The target was a glutaredoxin family protein from Exiguobacterium, with the sequence: MKITVYTSENCTFCKLQKEFMLEKGLNYTNVNIYESKEKFDAFKSEDGIGTPLTIVEKDNGEKVKIHGFNLLEIEKQLQLSDNN

The starting design was a 93-residue minibinder: PKFLEIFERFQEKVPVGPETMLGVMKSFLELLKQDLELFKMYLRDQIKSFPPDDPYRKFYEEMLKEVEEEELSREELVKELEEAIEEFKKNNQ

Here is the predicted structure of the unmutated complex.
């Protein structure tokens, strides 16, 4: 399972999500959309409209996009039992 | 202007599929149902995250303006957003 979080530099809700994910022991890749044009273009290619944008690529090939700040949806998609 | 018009204007400028727009609308609804001030804080957070004149920033600015300049209660805003979501679904089957 691979988790990517698109963030921006001054995003308070991105910071809150990162803290939540660290508390849950979740590994993820942070992509700051303002670090380069390539990273912003990647955000757009994922149909990004706002931050945070969370991409969950599951081992079965399923890809889930979670738009905005929605920790309950993150918990649901990651199924807490799968964190063992 | 209401929420649906804001969403449609954004789609005219940024080629985003209906599933993506619906996902964003639902995330807005979830925040608004929790707390109006929380939703406003989220909108402001997005605004500062994009450069000036960016169509994404303008979208969030229009959303915040609608919420702040209307004298609607949180419950009335929830109803308006729910109606916008349902109309969007009908238009995009």
């Amino acid at each position: 399972m691979k988790i990517t979080v698109y963030t921006s530099e001054n995003c308070t809700f991105c910071k809150l999500q990162k803290e939540f994910m660290l508390e849950k022991g979740l590994n993820y890749t942070n992509v700051n959309i303002y670090e380069s044009k390539e990273k912003f273009d990647a955000f757009k290619s994922e149909d990004g409209i706002g931050t945070p944008l969370t991409i969950v690529e599951k081992d079965n090939g399923e890809k889930v996009k979670i738009h905005g700040f929605n920790l309950l949806e993150i918990e649901k998609q990651l199924q807490l039992s799968d964190n063992n | 202007p209401k929420f649906l018009e804001i969403f449609e204007r954004f789609q005219e400028k940024v080629p985003v599929g209906p599933e993506t727009m619906l996902g964003v609308m639902k995330s807005f609804l979830e925040l608004l149902k929790q707390d109006l001030e929380l939703f406003k804080m989220y909108l402001r957070d997005q605004i500062k995250s994009f450069p000036p004149d960016d169509p994404y920033r303008k979208f969030y600015e229009e959303m915040l303006k609608e919420v702040e300049e209307e004298e609607l209660s949180r419950e009335e805003l929830v109803k308006e957003l729910e109606e916008a979501i349902e109309e969007f679904k009908k238009n995009n089957q």

The site on the target comprised the stretch from Ser8 to Phe13, where a loop enters a helix, and the loop from Asp47 to Thr51. Around these lay Tyr34, the helical residues Phe40, Phe43 and Lys44, and a segment from His67 to Glu73. All structures and binding outcomes described here were predicted by computation, and none came from an assay. At each step, one or two substitutions were made in the best binder so far, termed the working design, and only improvements were carried forward.

In step 1, Y42H made the binder bind the target worse in the prediction. Tyr42, in binder helix 3, had rested against target Phe13, Gly68 and Phe69. The variant could not be placed reliably, but the smaller, more polar histidine probably filled this aromatic patch less well. Tyr42 was retained.

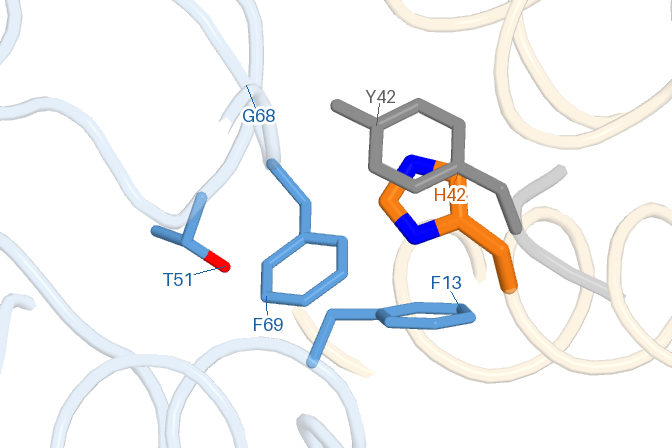
Y42H near target Phe13, Thr51, Gly68 and Phe69, with the old side chain in gray, the new one in orange and target residues in blue. Here and below, any dashes link polar atoms that lie close in one sampled model; only those that persist from model to model count as bonds in the text.

Introduced at step 2, P55E produced essentially no change in predicted binding. Neither proline nor glutamate at this position in binder helix 4 made lasting contact with the target, consistent with the neutral result. The substitution was not kept.

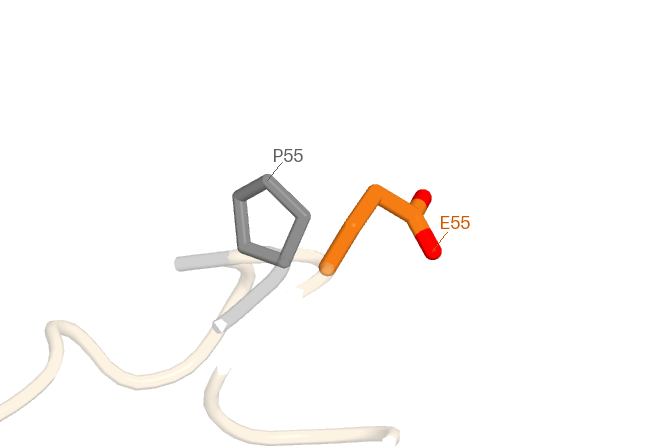
P55E, with no target residue close enough to be drawn.

In step 3, D45P and F59Y together made the design a far poorer predicted binder. Asp45, in binder helix 3, had lain against target Cys11, Thr12 and Phe13, hydrogen bonding to the Thr12 side chain and the backbone of Thr12 and Phe13. Phe59, in binder helix 4, had touched target Ile49. No dependable complex emerged. Proline cannot reproduce those bonds and tends to distort helices, making it the likelier cause, although the substitutions were not separated. Both were discarded.

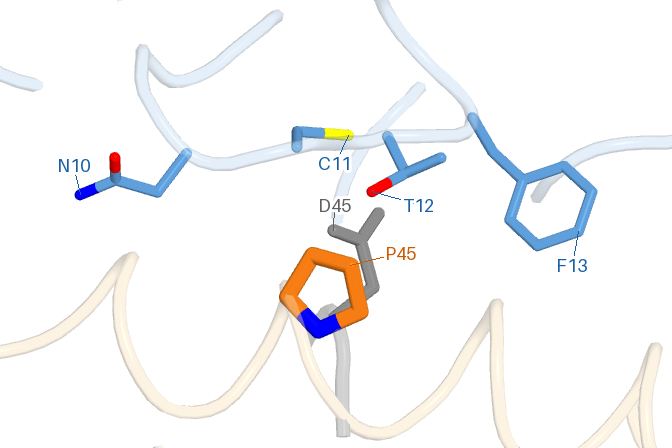
D45P beside target Asn10, Cys11, Thr12 and Phe13.

What T20W produced in step 4 was weaker predicted binding. Thr20, in binder helix 2, had sat against target Asp47 and Ile49. The variant's placement was uncertain; tryptophan may have been too bulky so close to this target loop. Threonine stayed.

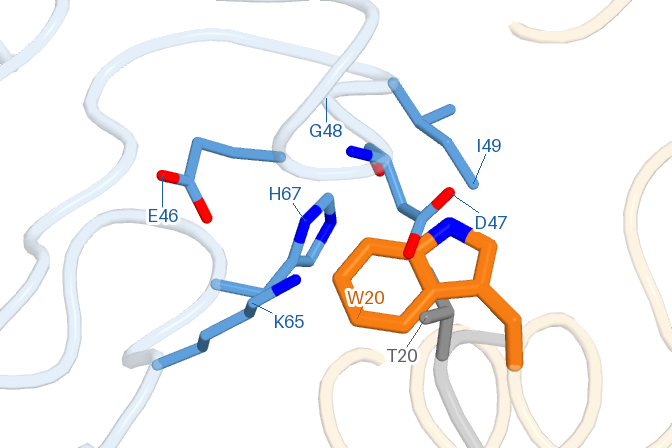
T20W with target Glu46 to Ile49, Lys65 and His67.

The L31A variant of step 5 was computed to be a worse binder than the working design. Leu31, in binder helix 2, had only grazed target Phe69, yet the variant had no well-defined binding mode. So marginal a contact hardly explained the loss, and the leucine, which was kept, may also have supported the binder's own fold.

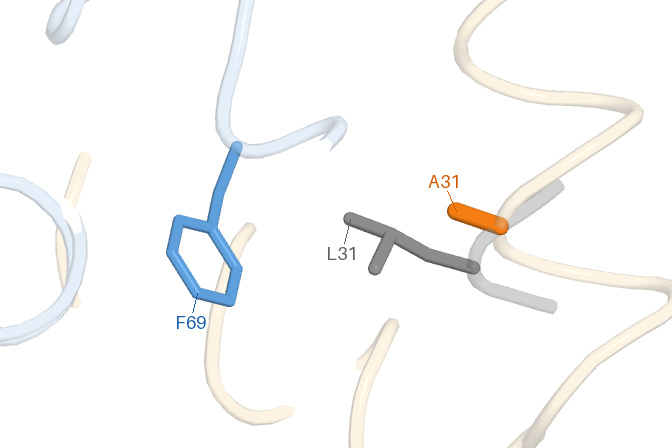
L31A next to target Phe69.

In step 6, G23F worsened modelled binding. Gly23, in binder helix 2, had lain just within reach of target His67. With phenylalanine the complex could not be predicted with confidence, possibly because the ring obstructed the close approach of the helix to the target strand. Glycine was retained.

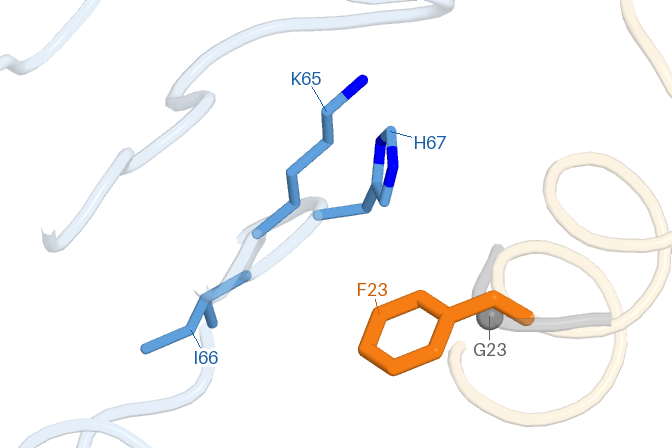
G23F with target Lys65, Ile66 and His67.

Introduced at step 7, Q46L produced no appreciable change in predicted binding. Gln46, in binder helix 3, had hydrogen bonded to the backbone of target Thr51, whereas leucine leaned on target Gly50. Binder Val16, Thr20 and Phe59 also lost contact with target Ile49. The new nonpolar contact may have offset these losses, and the hydrogen bond appeared dispensable. The working design was unchanged.

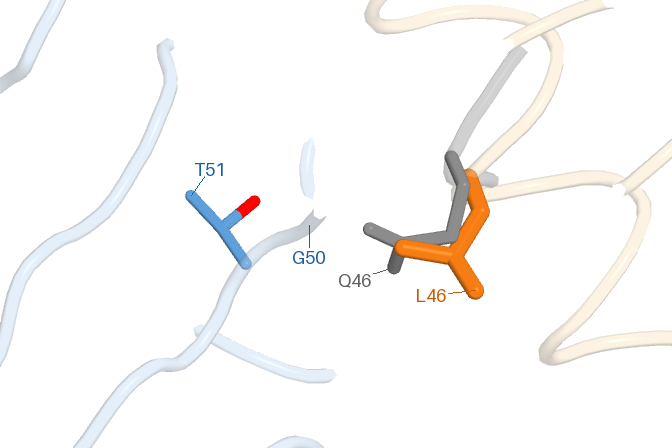
Q46L beside target Gly50 and Thr51.

Relative to the working design, S49N with F50S gave a poorer predicted binder in step 8. At the end of binder helix 3, Asn49 kept the backbone hydrogen bond to target Tyr34 but exchanged serine's bond to target Ser8 for contact with Cys11. In the following binder loop, Phe50 had covered target Gly50 and bonded through its backbone to Tyr34, which Ser50 scarcely reached. New contacts from binder Thr20 and Ser27 to target His67 and Phe69, respectively, did not compensate. Removal of the ring was a plausible cause but was not isolated, and both substitutions were dropped.

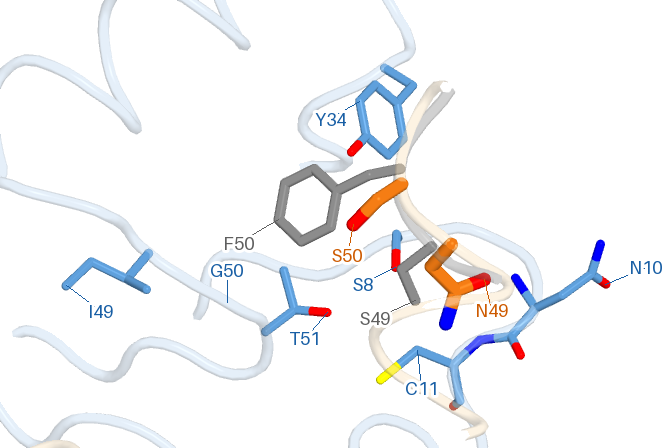
S49N and F50S with target Ser8, Cys11, Tyr34, Gly50 and neighbouring residues.

Step 9, F50W, produced tighter predicted binding. In place of phenylalanine's contacts with target Tyr34 and Gly50, tryptophan nestled against target Phe40, Phe43 and Ile49. The larger ring apparently reached a hydrophobic cluster that phenylalanine could not span. Trp50 entered the working design.

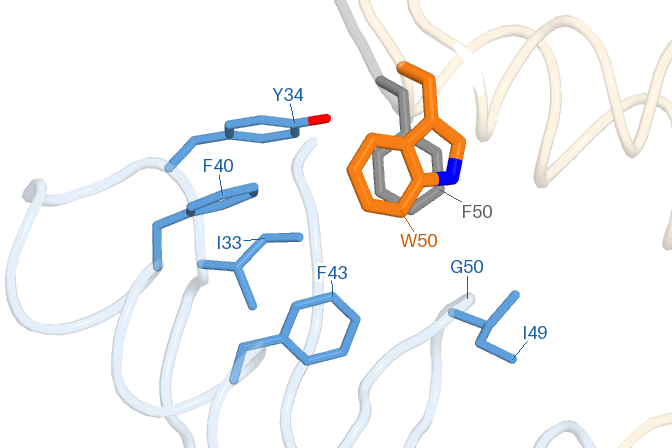
F50W among target Ile33, Tyr34, Phe40, Phe43, Ile49 and Gly50.

The Y42L variant of step 10 was predicted to be a far worse binder than the working design. No trustworthy arrangement was found once the binder lacked the tyrosine that met target Phe13, Gly68 and Phe69. Taken with Y42H, this suggested that neither a small ring nor hydrophobicity alone sufficed, and that the patch preferred a large aromatic side chain. Tyr42 remained.

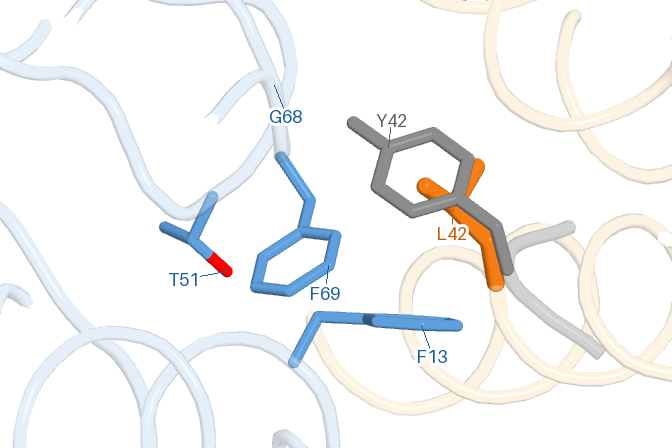
Y42L with target Phe13, Thr51, Gly68 and Phe69.

In step 11, Y56E made the design bind better in the model. Tyr56, in binder helix 4, had touched and hydrogen bonded to target Lys44. Glutamate formed a salt bridge with that lysine and also contacted target Ile49. Elsewhere, binder Val16 reached target Asp47, and binder Trp50 gained a hydrogen bond to the Ile49 backbone. Charge pairing was the likely source of the gain, and Glu56 was carried forward.

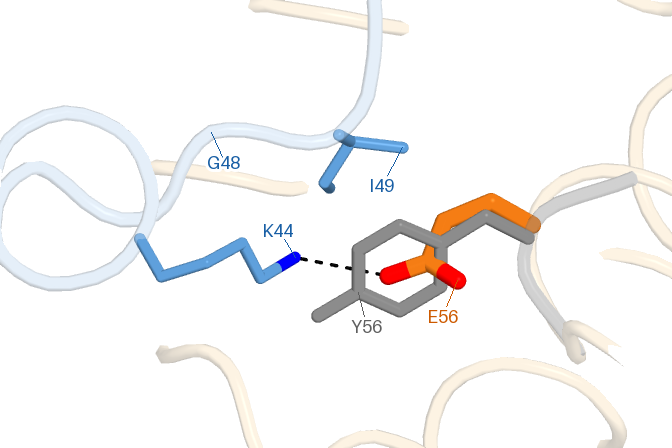
Y56E beside target Lys44, Gly48 and Ile49.

Introduced at step 12, Q46K produced a large loss in predicted binding. Binder Gln46 had bonded to the backbone of target Thr51, while the lysine variant could not be positioned with any certainty. Because leucine had been tolerated earlier, the missing bond was an unlikely explanation; placing a long, charged side chain within the interface was more plausible. Glutamine was kept.

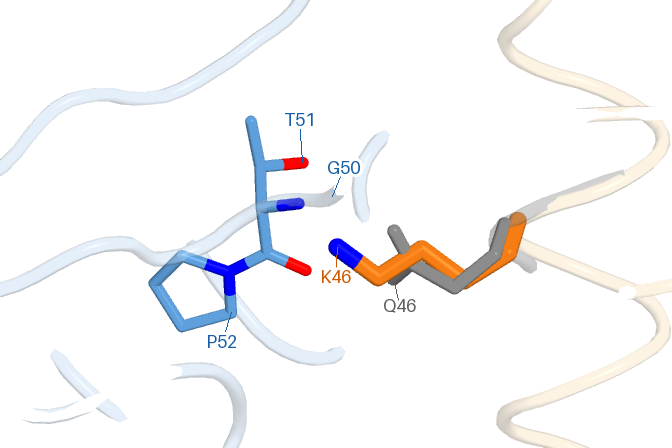
Q46K laid onto the earlier design's pose, with target Gly50, Thr51 and Pro52.

Relative to the working design, F59L gave a poorer predicted binder in step 13. Binder Phe59 had rested on target Ile49, which leucine only brushed, although binder Tyr42 gained a hydrogen bond to the backbone of target Thr51. The smaller side chain may have loosened packing around Ile49 or within the binder itself. It was not adopted.

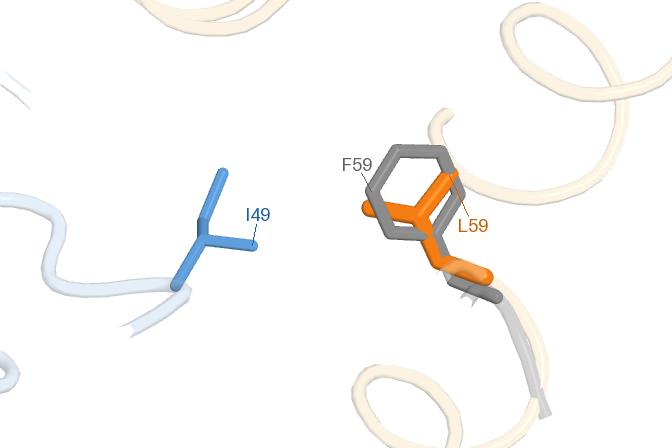
F59L next to target Ile49.

What V16I and D45N produced together in step 14 was much weaker predicted binding. Val16, in a binder loop, had touched target Asp47 and Ile49, whereas isoleucine reached only Asp47. Binder Asn45 merely skirted target Asn10 to Thr12, with none of aspartate's hydrogen bonds. Binder Gln46 gained contact with target Gly50, and binder Leu31 left target Phe69. A carboxylate suits the exposed backbone amides at the start of a helix, so D45N was the stronger suspect, though V16I could not be excluded. Neither was kept.

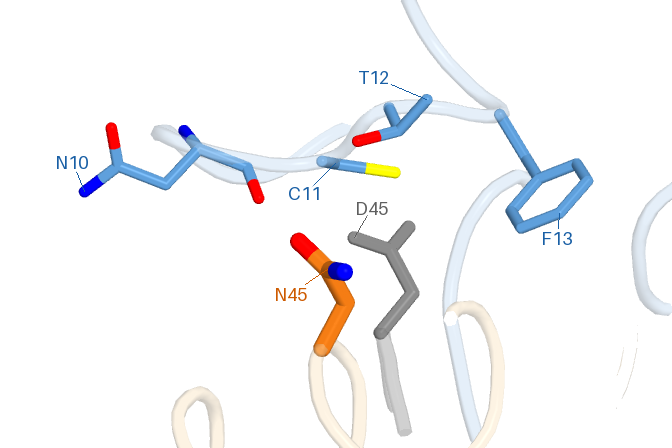
D45N beside target Asn10, Cys11, Thr12 and Phe13.

The variant of step 15, carrying V24H and K33R, was computed to be a better binder than the working design. Both positions lay in binder helix 2. Val24 had contacted only target His67, while histidine spanned His67 and Ile49. Binder Thr20 also reached target His67, and binder Phe59 lost its contact with target Ile49. Neither residue at position 33 engaged the target consistently, so the contacts pointed to His24 without isolating it. Both substitutions were carried forward.

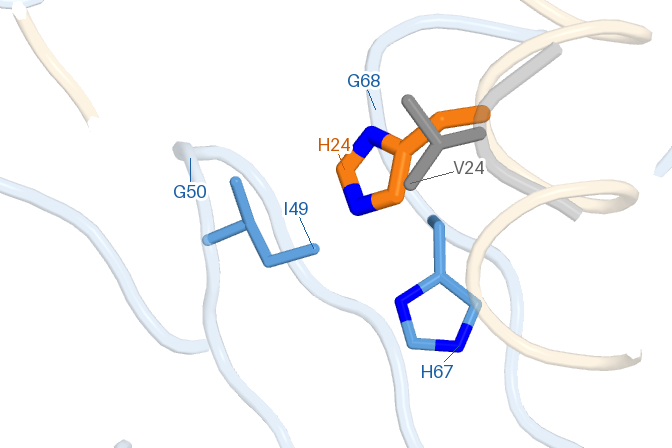
V24H with target Ile49, Gly50, His67 and Gly68.

In step 16, the reversion H24V made predicted binding worse. Valine here touched target Ile49 and His67 as histidine had, but binder Thr20, Glu30 and Leu31 lost target His67, Leu72 and Phe69, respectively, while binder Phe59 regained target Ile49. Because Arg33 remained in the binder, this isolated a benefit of His24, perhaps in seating helix 2 along the target. Histidine stayed.

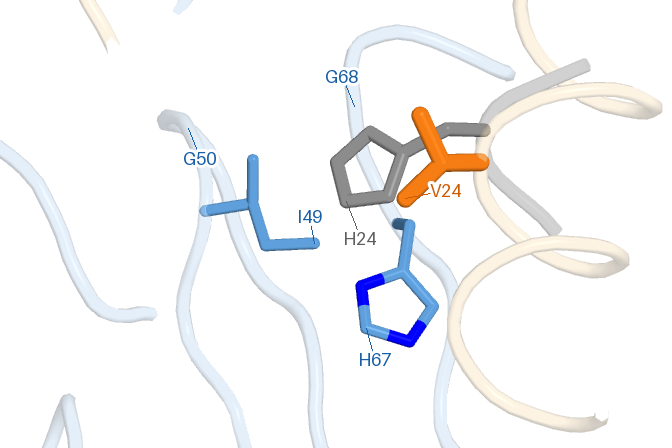
H24V with target Ile49, Gly50, His67 and Gly68.

Introduced together at step 17, H24F and S49H produced a large loss in computed binding. Binder Phe24 kept histidine's contacts and added target Gly50. Binder His49 retained the backbone bond to target Tyr34, bonded to the backbone of target Glu9 and pressed against Asn10 and Cys11. Binder Tyr42 and Gln46 also gained contacts, but Asp45 lost its bond to the backbone of target Phe13. The bulkier residue at position 49 may have disturbed the nearby aspartate, although neither substitution was tested alone. Both were rejected.

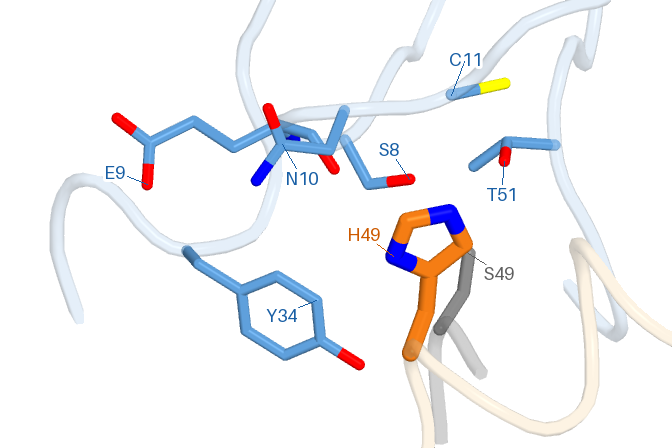
S49H with target Ser8 to Cys11, Tyr34 and Thr51.

Relative to the working design, the reversion W50F gave a poorer predicted binder in step 18. Phenylalanine lay against target Ile49 and Gly50, giving up tryptophan's contacts with target Phe40 and Phe43 and its bond to the Ile49 backbone. Binder Val16 lost target Asp47, and a new salt bridge between binder Lys26 and target Glu73 did not make up the difference. This supported the reading of step 9, and Trp50 was retained.

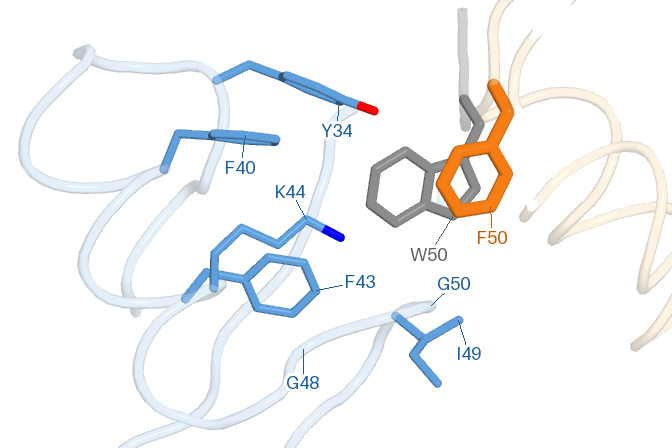
W50F among target Tyr34, Phe40, Phe43, Lys44 and Gly48 to Gly50.

In step 19, P1S and P15G together produced tighter predicted binding. Both positions lay in binder loops and had no persistent contact with the target before or after, so the contacts did not explain the gain. Removing prolines may have relaxed the backbone, but neither substitution could be credited individually. Both were kept.

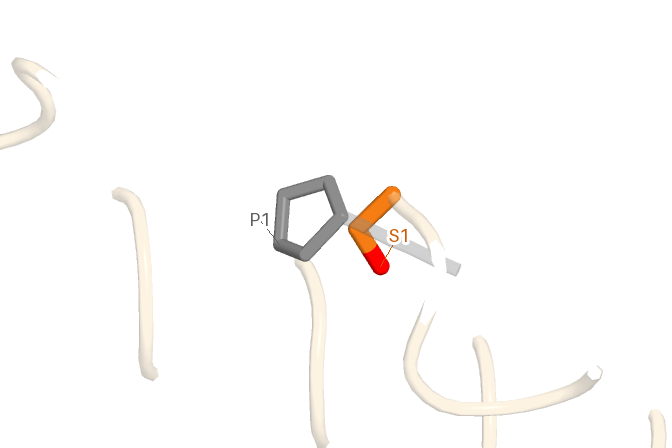
P1S, with no target residue close enough to be drawn.

The best design overall thus carried P1S, P15G, V24H, K33R, F50W and Y56E, and was predicted to bind far better than the starting design, with a confidently modelled interface. Its sequence was: SKFLEIFERFQEKVGVGPETMLGHMKSFLELLRQDLELFKMYLRDQIKSWPPDDPERKFYEEMLKEVEEEELSREELVKELEEAIEEFKKNNQ

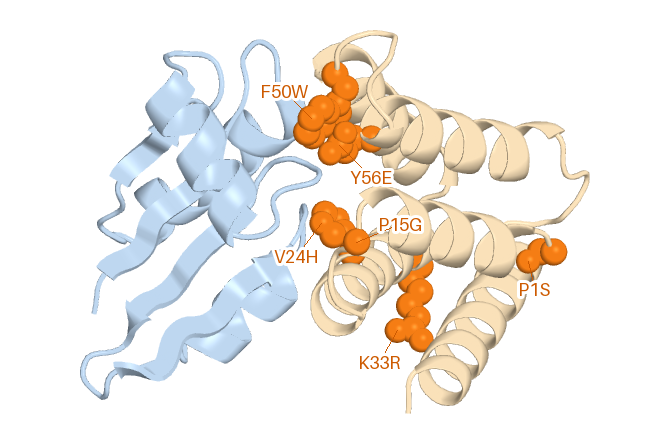
The whole final complex, with the target in pale blue, the binder in pale orange and side chains that differ from the start as orange spheres.

Overall, the predictions favored a binder anchored through helix 3, with aspartate at position 45 hydrogen bonding to target Thr12 and Phe13, and tyrosine at 42 against target Phe13 and Phe69. Binder Leu38 and Met41, which were never varied, added nonpolar cover for target Phe13. The predictions also favored tryptophan at 50 for the hydrophobic cluster of target Phe40, Phe43 and Ile49, glutamate at 56 opposite target Lys44, and histidine at 24 across target Ile49 and His67. Binder position 46 accepted uncharged glutamine or leucine, but not lysine.

The changes to avoid in the binder, on these predictions, were bulky aromatics at 20 and 23 and smaller side chains at 31, 42, 50 and 59. Replacing Asp45 or Ser49 was also disfavored, although that evidence came only from paired substitutions. Additional contacts did not by themselves improve predicted binding; the favored designs matched the target's aromatic patches and its Lys44 while preserving the hydrogen bonds of binder Asp45.